# Mutating a nanobody against a bacterial DUF971 domain-containing protein

Target: MPIPALIIPLMEEKALRLLWDDDQISTYPFPYLRGWCPCAGCQGHSGDRQFIKVENPQLATIKPVGNYALNLGWHDGHDTGIYTFEFLRTLSEEVAAFNAAAAER

Starting nanobody, numbered sequentially along the chain: QVQLVESGGGLVQPGGSLRLSCAASRSTYPIYLMGWYRQAPGKERESVASHDDKGRTLYADSVKGRFTISRDNAKNTVYLQMNSLKPEDTAVYYCTTFSFEVFEESWGQGTQVTVSS

The two are predicted to dock like this:
């Protein structure tokens, strides 16, 4: 499982960029990361992932969780999401569809 | 408040070289990331190079092999050595920093680089 080698918060662009140790680059808009927050409060107890639209989320903290995840905290105080590196890789593969939908608006 | 002072921009012929410098002063917190962005007229800003506090770097594909970012942690200073310059490198270059302690990104005022024959 690849792990982040470099973490680049892009505060003006409102995105998080990661360089992985396999040299892949992932860029996640803040609305995308916040909308896919994996915590139980955001996802409930169903087996299916749910996207939750949050207006203008601002990243406020990033904390490592062991050697397998990042905890992302947001300016509104929401900080319960634990984004595993595996999940972040999945999100990276899916971000193109999100970006395409945002561009059509 | 971090103050960023950029220098080294200018006019250069294609194939030439420039070295940009940026010193961060008045920082009361450790600086995790130092880097360079650029913005050409009519284009969006783009990341050029980034350097963290442990020597890890990332370059835009368009500058790999031509540009080198380096950093002197004792001086809180980042450098960009730009070789084999092309007209497409013409832009305002901005120094940036990021600190996890205050979760803030800071920007310099920019320095113009013009590559023209």
């Amino acid at each position: 499982m690849p792990i982040p080698a470099l973490i680049i918060p892009l505060m003006e662009e409102k995105a998080l960029r990661l360089l992985w140790d396999d040299d892949q680059i992932s860029t996640y808009p803040f609305p995308y990361l916040r909308g896919w927050c994996p915590c139980a409060g955001c996802q409930g107890h169903s087996g299916d992932r749910q996207f939750i639209k949050v207006e203008n989320p601002q990243l406020a903290t990033i904390k490592p969780v062991g050697n397998y995840a990042l905890n992302l905290g947001w300016h509104d105080g929401h900080d319960t999401g634990i984004y595993t590196f595996e999940f972040l890789r999945t999100l990276s593969e899916e971000v193109a569809a999100f970006n395409a939908a945002a561009a059509e608006r | 408040q971090v103050q960023l002072v950029e220098s080294g921009g200018g006019l250069v012929q294609p194939g030439g070289s420039l070295r940009l410098s940026c010193a961060a002063s008045r920082s009361t917190y450790p600086i995790y990331l130092m880097g360079w962005y650029r913005q050409a007229p009519g284009k969006e800003r783009e990341s050029v190079a980034s350097h963290d506090d442990k020597g890890r770097t990332l370059y835009a594909d368009s500058v790999k092999g031509r540009f080198t970012i380096s950093r002197d942690n004792a001086k809180n200073t980042v450098y960009l050595q730009m070789n084999s310059l092309k007209p497409e490198d013409t832009a305002v270059y901005y120094c940036t920093t990021f600190s996890f302690e205050v979760f803030e990104e800071s920007w310099g005022q920019g320095t113009q680089v013009t590559v023209s024959s």

Every structure and binding outcome here comes from prediction, and none has been measured.

## F98→W

Q: What does F98→W do in the nanobody's CDR3?

A: It is predicted to destabilize the complex severely. F98 rests against the target's P9 and M11, while the mutant finds no reliable binding position. Tryptophan's double ring may not fit there.

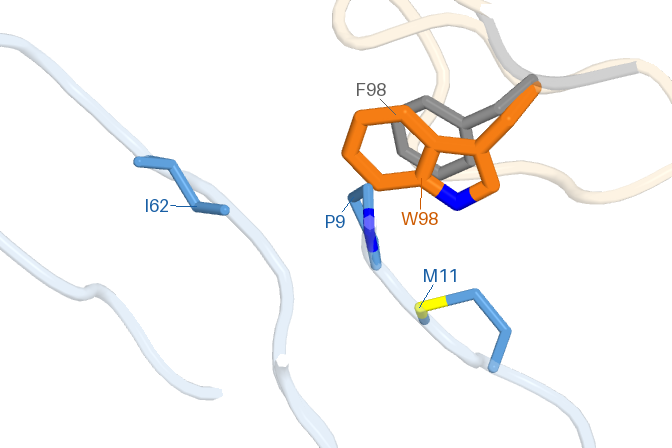
F98→W overlaid on the earlier pose, with the old side chain gray, the new one orange and target residues P9, M11 and I62 blue. In every panel, a dashed line is a polar contact in that particular model; only those that persist from model to model count as bonds in the text.

## E105→P

Q: How does E105→P, also in CDR3, fare?

A: This mutation is expected to hurt badly. E105 touches the target's M11 and hydrogen-bonds to the backbone of M11 and E12. With proline, the docking becomes uncertain, perhaps because its ring constrains the loop and cannot make those bonds.

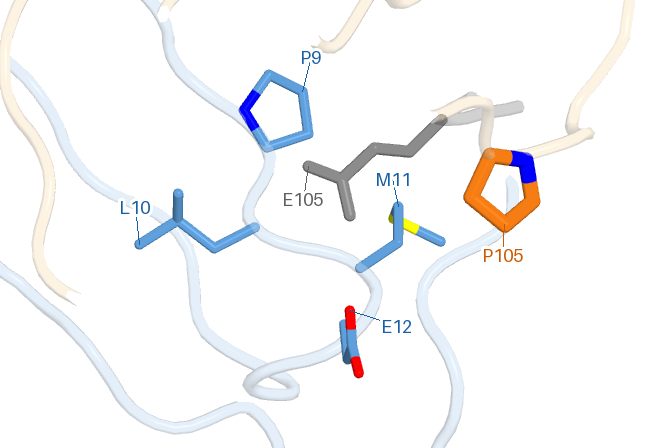
E105→P overlaid on the earlier pose, beside target residues P9 through E12.

## L58→H

Q: What happens with L58→H in CDR2?

A: The mutant is predicted to bind far worse. L58 nestles among the target's I8, L19 and I25, all hydrophobic strand residues. Polar histidine probably suits this greasy patch poorly, and no convincing complex emerges.

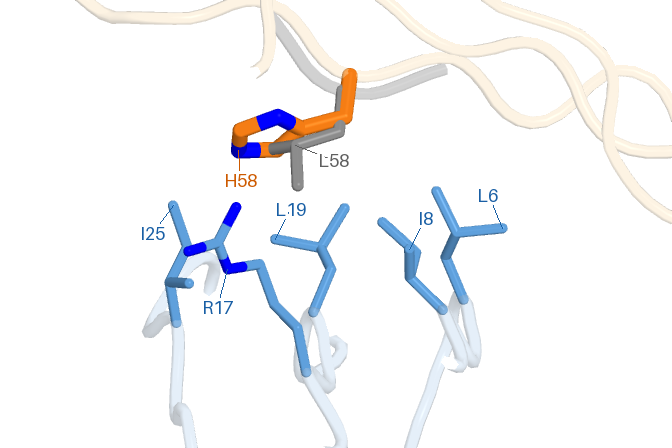
L58→H overlaid on the earlier pose, with the target's L6, I8, R17, L19 and I25.

## F103→W

Q: What is the effect of F103→W in CDR3?

A: It is predicted to be deleterious. F103 lies against the target's M11 and L59 through I62. Tryptophan keeps these contacts, reaches P9 and hydrogen-bonds to the L59 backbone.

Elsewhere, nanobody F100 trades the target's I62 for P9, L58 trades L19 for R17, and Y37 meets E13. The larger ring may disturb the fit, but the contacts give no clear explanation.

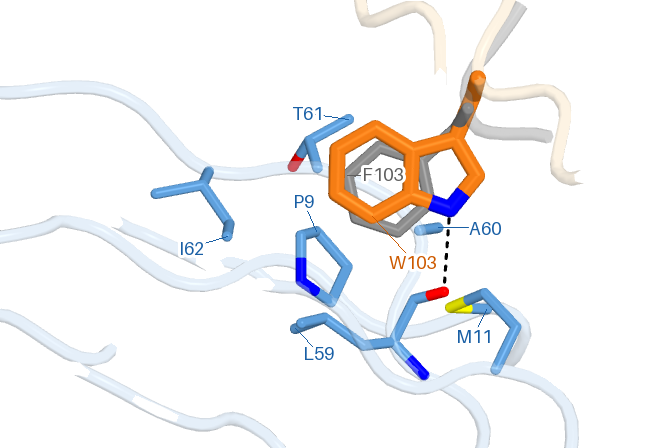
F103→W with the target's P9, M11 and L59 through I62.

## F98→T

Q: And F98→T?

A: A strongly deleterious effect is predicted, with no dependable binding mode. Small, polar threonine presumably cannot cover the target's P9 and M11 as the phenyl ring does.

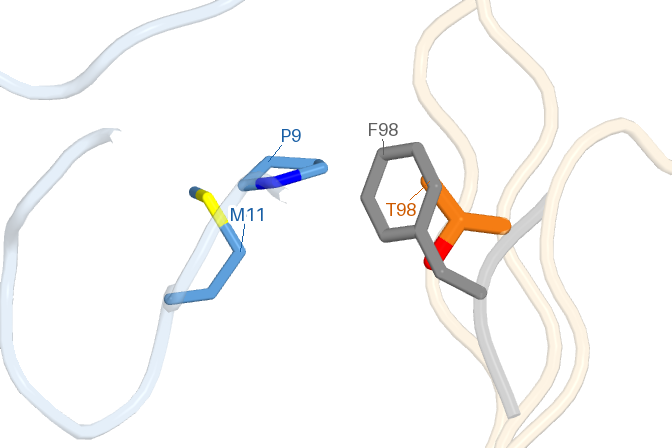
F98→T beside the target's P9 and M11.

## T57→P

Q: How does CDR2 respond to T57→P?

A: The mutation is predicted to destabilize the complex greatly, leaving its arrangement uncertain. T57 only grazes the target's L6 and L19, so lost contacts explain little. Proline may instead distort the backbone that positions its neighbors, R56 and L58.

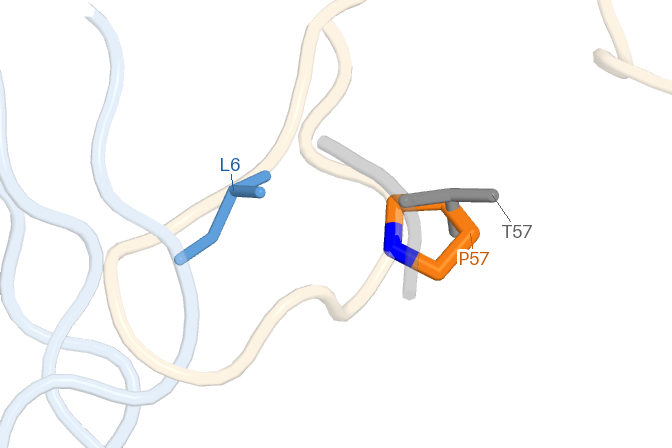
T57→P overlaid on the earlier pose, near the target's L6.

## F103→V

Q: What comes of F103→V?

A: This mutant is predicted to bind much worse, and it cannot be placed reliably on the target. Valine is hydrophobic but likely too short to span the target's M11 and the L59–I62 stretch.

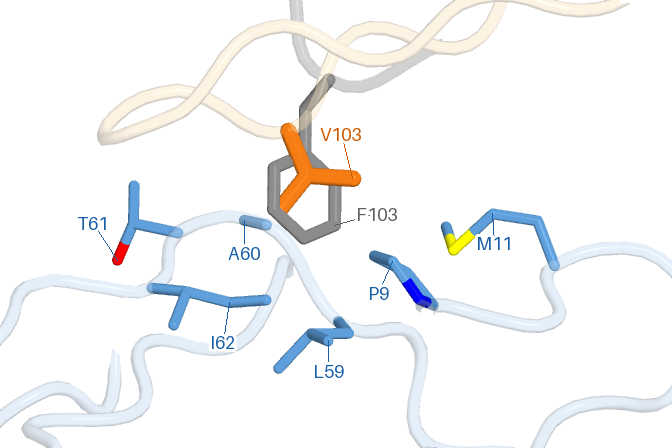
F103→V with the target's P9, M11 and L59 through I62.

## F98→L

Q: Where does F98→L leave the design?

A: It is expected to hurt considerably. Leucine is nonpolar, yet it yields no trustworthy complex either. Taken with tryptophan and threonine, this suggests that the target's P9 and M11 favor phenylalanine's particular size and flat shape.

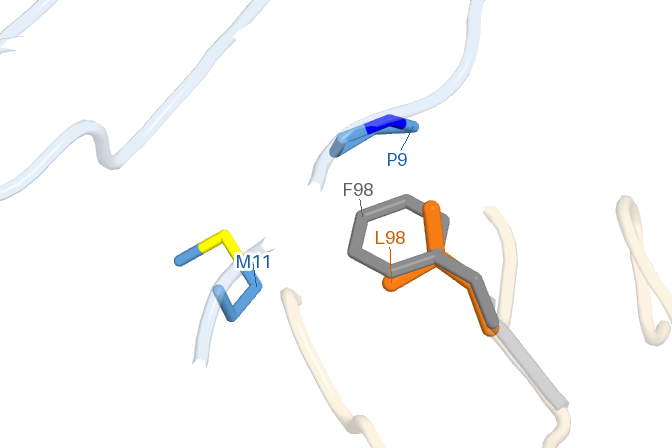
F98→L overlaid on the earlier pose, beside the target's P9 and M11.

## R56→Y

Q: What does R56→Y do in CDR2?

A: It is predicted to be neutral, so the starting design remains the current lead. Arginine touches the target's A5 and hydrogen-bonds to its backbone. Tyrosine gives up that bond but lies against both A5 and L6. Nanobody Y32 also gains packing with the target's I7, and Y37 a hydrogen bond to E13. These changes apparently balance out.

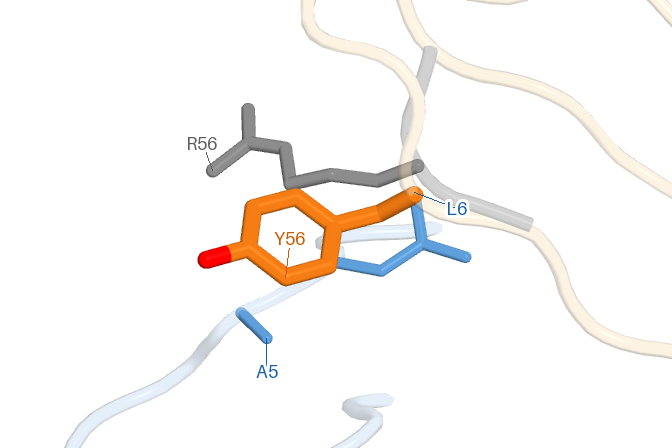
R56→Y next to the target's A5 and L6.

## F103→Q

Q: How about F103→Q?

A: The complex is predicted to be sharply destabilized, with no clear docking position. Flexible, polar glutamine is probably a poor substitute for a ring against the largely nonpolar surface of the target's M11 and L59–I62.

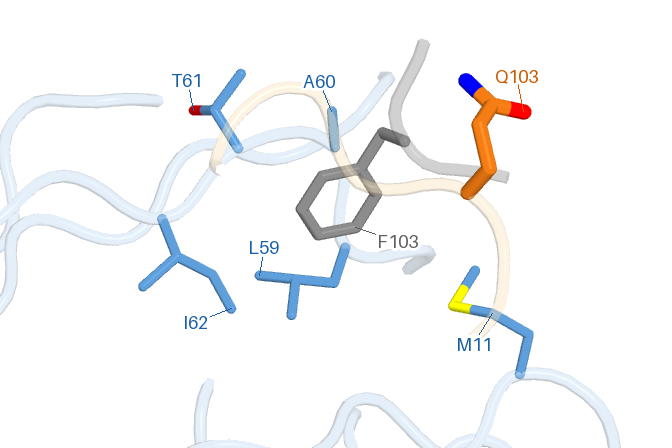
F103→Q with the target's M11 and L59 through I62.

## D52→N

Q: What follows from D52→N in CDR2?

A: The mutation is predicted to be beneficial, and this mutant becomes the current lead. Asparagine keeps aspartate's contact with the target's L6 and adds a hydrogen bond to the A5 backbone. Its amide can donate a bond that a charged carboxylate cannot, which plausibly explains the gain.

Nanobody R56 now forms a salt bridge with the target's D23 and touches L19, while Y32 settles against I7.

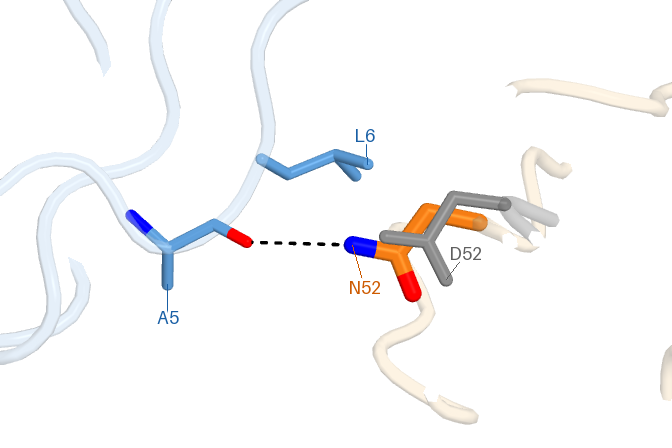
D52→N next to the target's A5 and L6.

## E105→Y

Q: With N52 in place, what does E105→Y do?

A: It is predicted to stabilize the complex, and the current lead now carries both mutations. In the previous lead, E105 touches the target's M11 but sits near the negatively charged E12. Tyrosine removes that likely repulsion, lies against P9 and M11, and hydrogen-bonds to the P9 backbone. Losing the charge seems insufficient alone, since proline loses it too.

Nanobody S50 and L58 also gain contact with the target's I8, and L58 with R17, while R56 leaves L19.

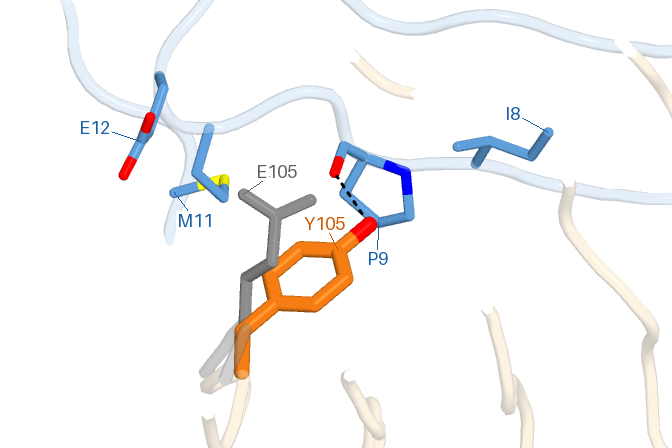
E105→Y with the target's I8, P9, M11 and E12.

## S50→Y

Q: How does the current lead take S50→Y in CDR2?

A: The mutant is predicted to bind about as well and is not carried forward. Like serine, tyrosine touches the target's I8, so its bulk brings no new partner. Framework residue W107 loses contact with the target's E12.

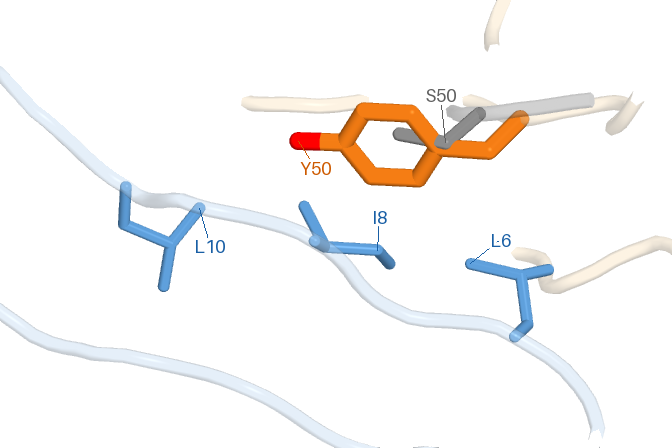
S50→Y near the target's L6, I8 and L10.

## R56→F

Q: What is the result of R56→F?

A: Little change in binding is expected, and R56 stays. Phenylalanine forfeits the salt bridge to the target's D23 but keeps A5 and adds L6. As with tyrosine, ring packing seems to compensate for a lost polar contact.

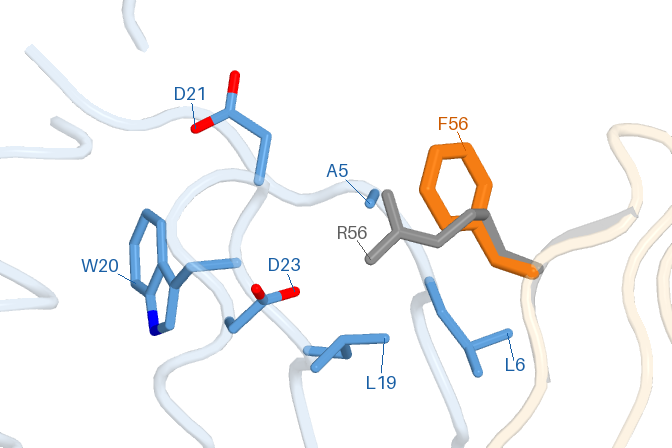
R56→F with the target's A5, L6, L19, W20, D21 and D23.

## F103→W with N52 and Y105

Q: What does F103→W do in this background?

A: Again it is predicted to bind worse. Both rings touch the target's P9, M11 and L59–I62, and tryptophan adds a hydrogen bond to the L59 backbone. The contacts do not account for the drop, though crowding is possible.

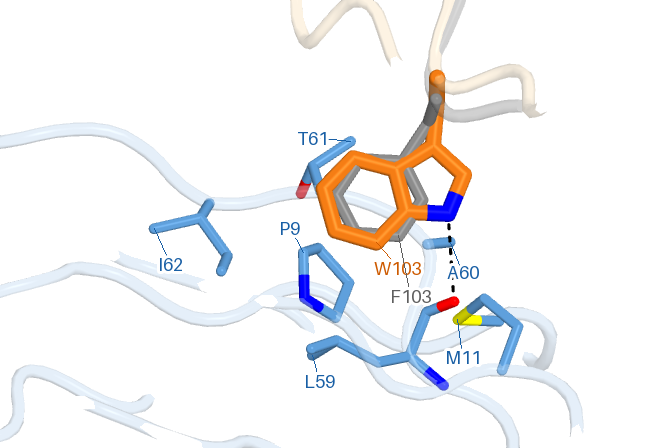
F103→W in the current lead, with the target's P9, M11 and L59 through I62.

## S50→I

Q: What about S50→I?

A: A neutral effect is predicted, and the current lead is unchanged. Isoleucine touches the target's I8, as serine does. Nanobody R56 regains the target's L19, while W107 loses E12. Extra hydrophobic bulk appears to offer little here.

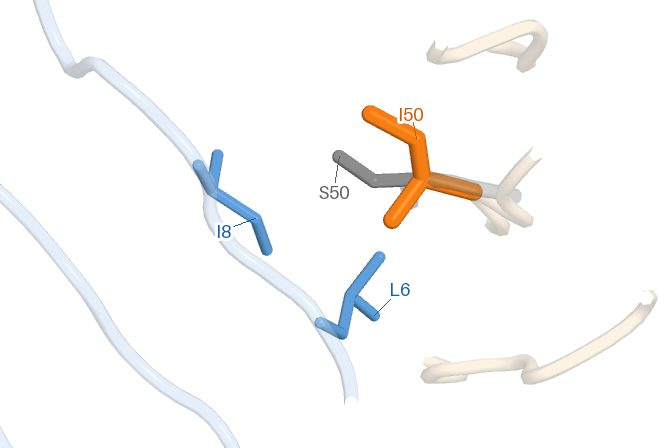
S50→I beside the target's L6 and I8.

## The final design

The best design is D52→N/E105→Y, which is predicted to bind far better than the start, with a confidently modelled interface.

Final sequence: QVQLVESGGGLVQPGGSLRLSCAASRSTYPIYLMGWYRQAPGKERESVASHNDKGRTLYADSVKGRFTISRDNAKNTVYLQMNSLKPEDTAVYYCTTFSFEVFEYSWGQGTQVTVSS

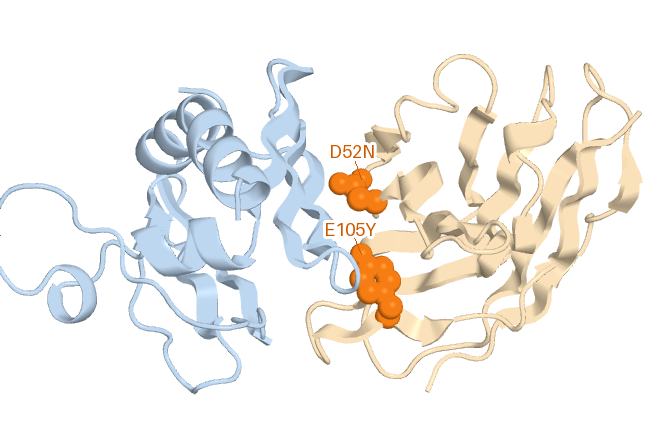
The final complex, with the target pale blue, the nanobody pale orange and the mutated side chains as orange spheres.

## What this target wants

The predictions favor aromatic CDR3 side chains over the target's P9, M11 and L59–I62. Phenylalanine outperforms every replacement tried at nanobody positions 98 and 103, and F100 adds contact with the target's I7 and I62. At 105, tyrosine is preferred to a negative charge near the target's E12.

Along the target's A5–I8 strand, the models favor backbone hydrogen bonds, from nanobody N52 to A5 and from Y32 to I7, with hydrophobic L33 and L58 against I8. Framework R45 forms a salt bridge with the target's E12, although neither it nor Y32, L33 or F100 is tested by mutation. Position 50 tolerates serine, tyrosine or isoleucine, and 56 accepts arginine, tyrosine or phenylalanine.

The predictions argue against proline at 57 or 105, histidine at 58, and larger, smaller or polar replacements for F98 and F103, even when they add a hydrogen bond.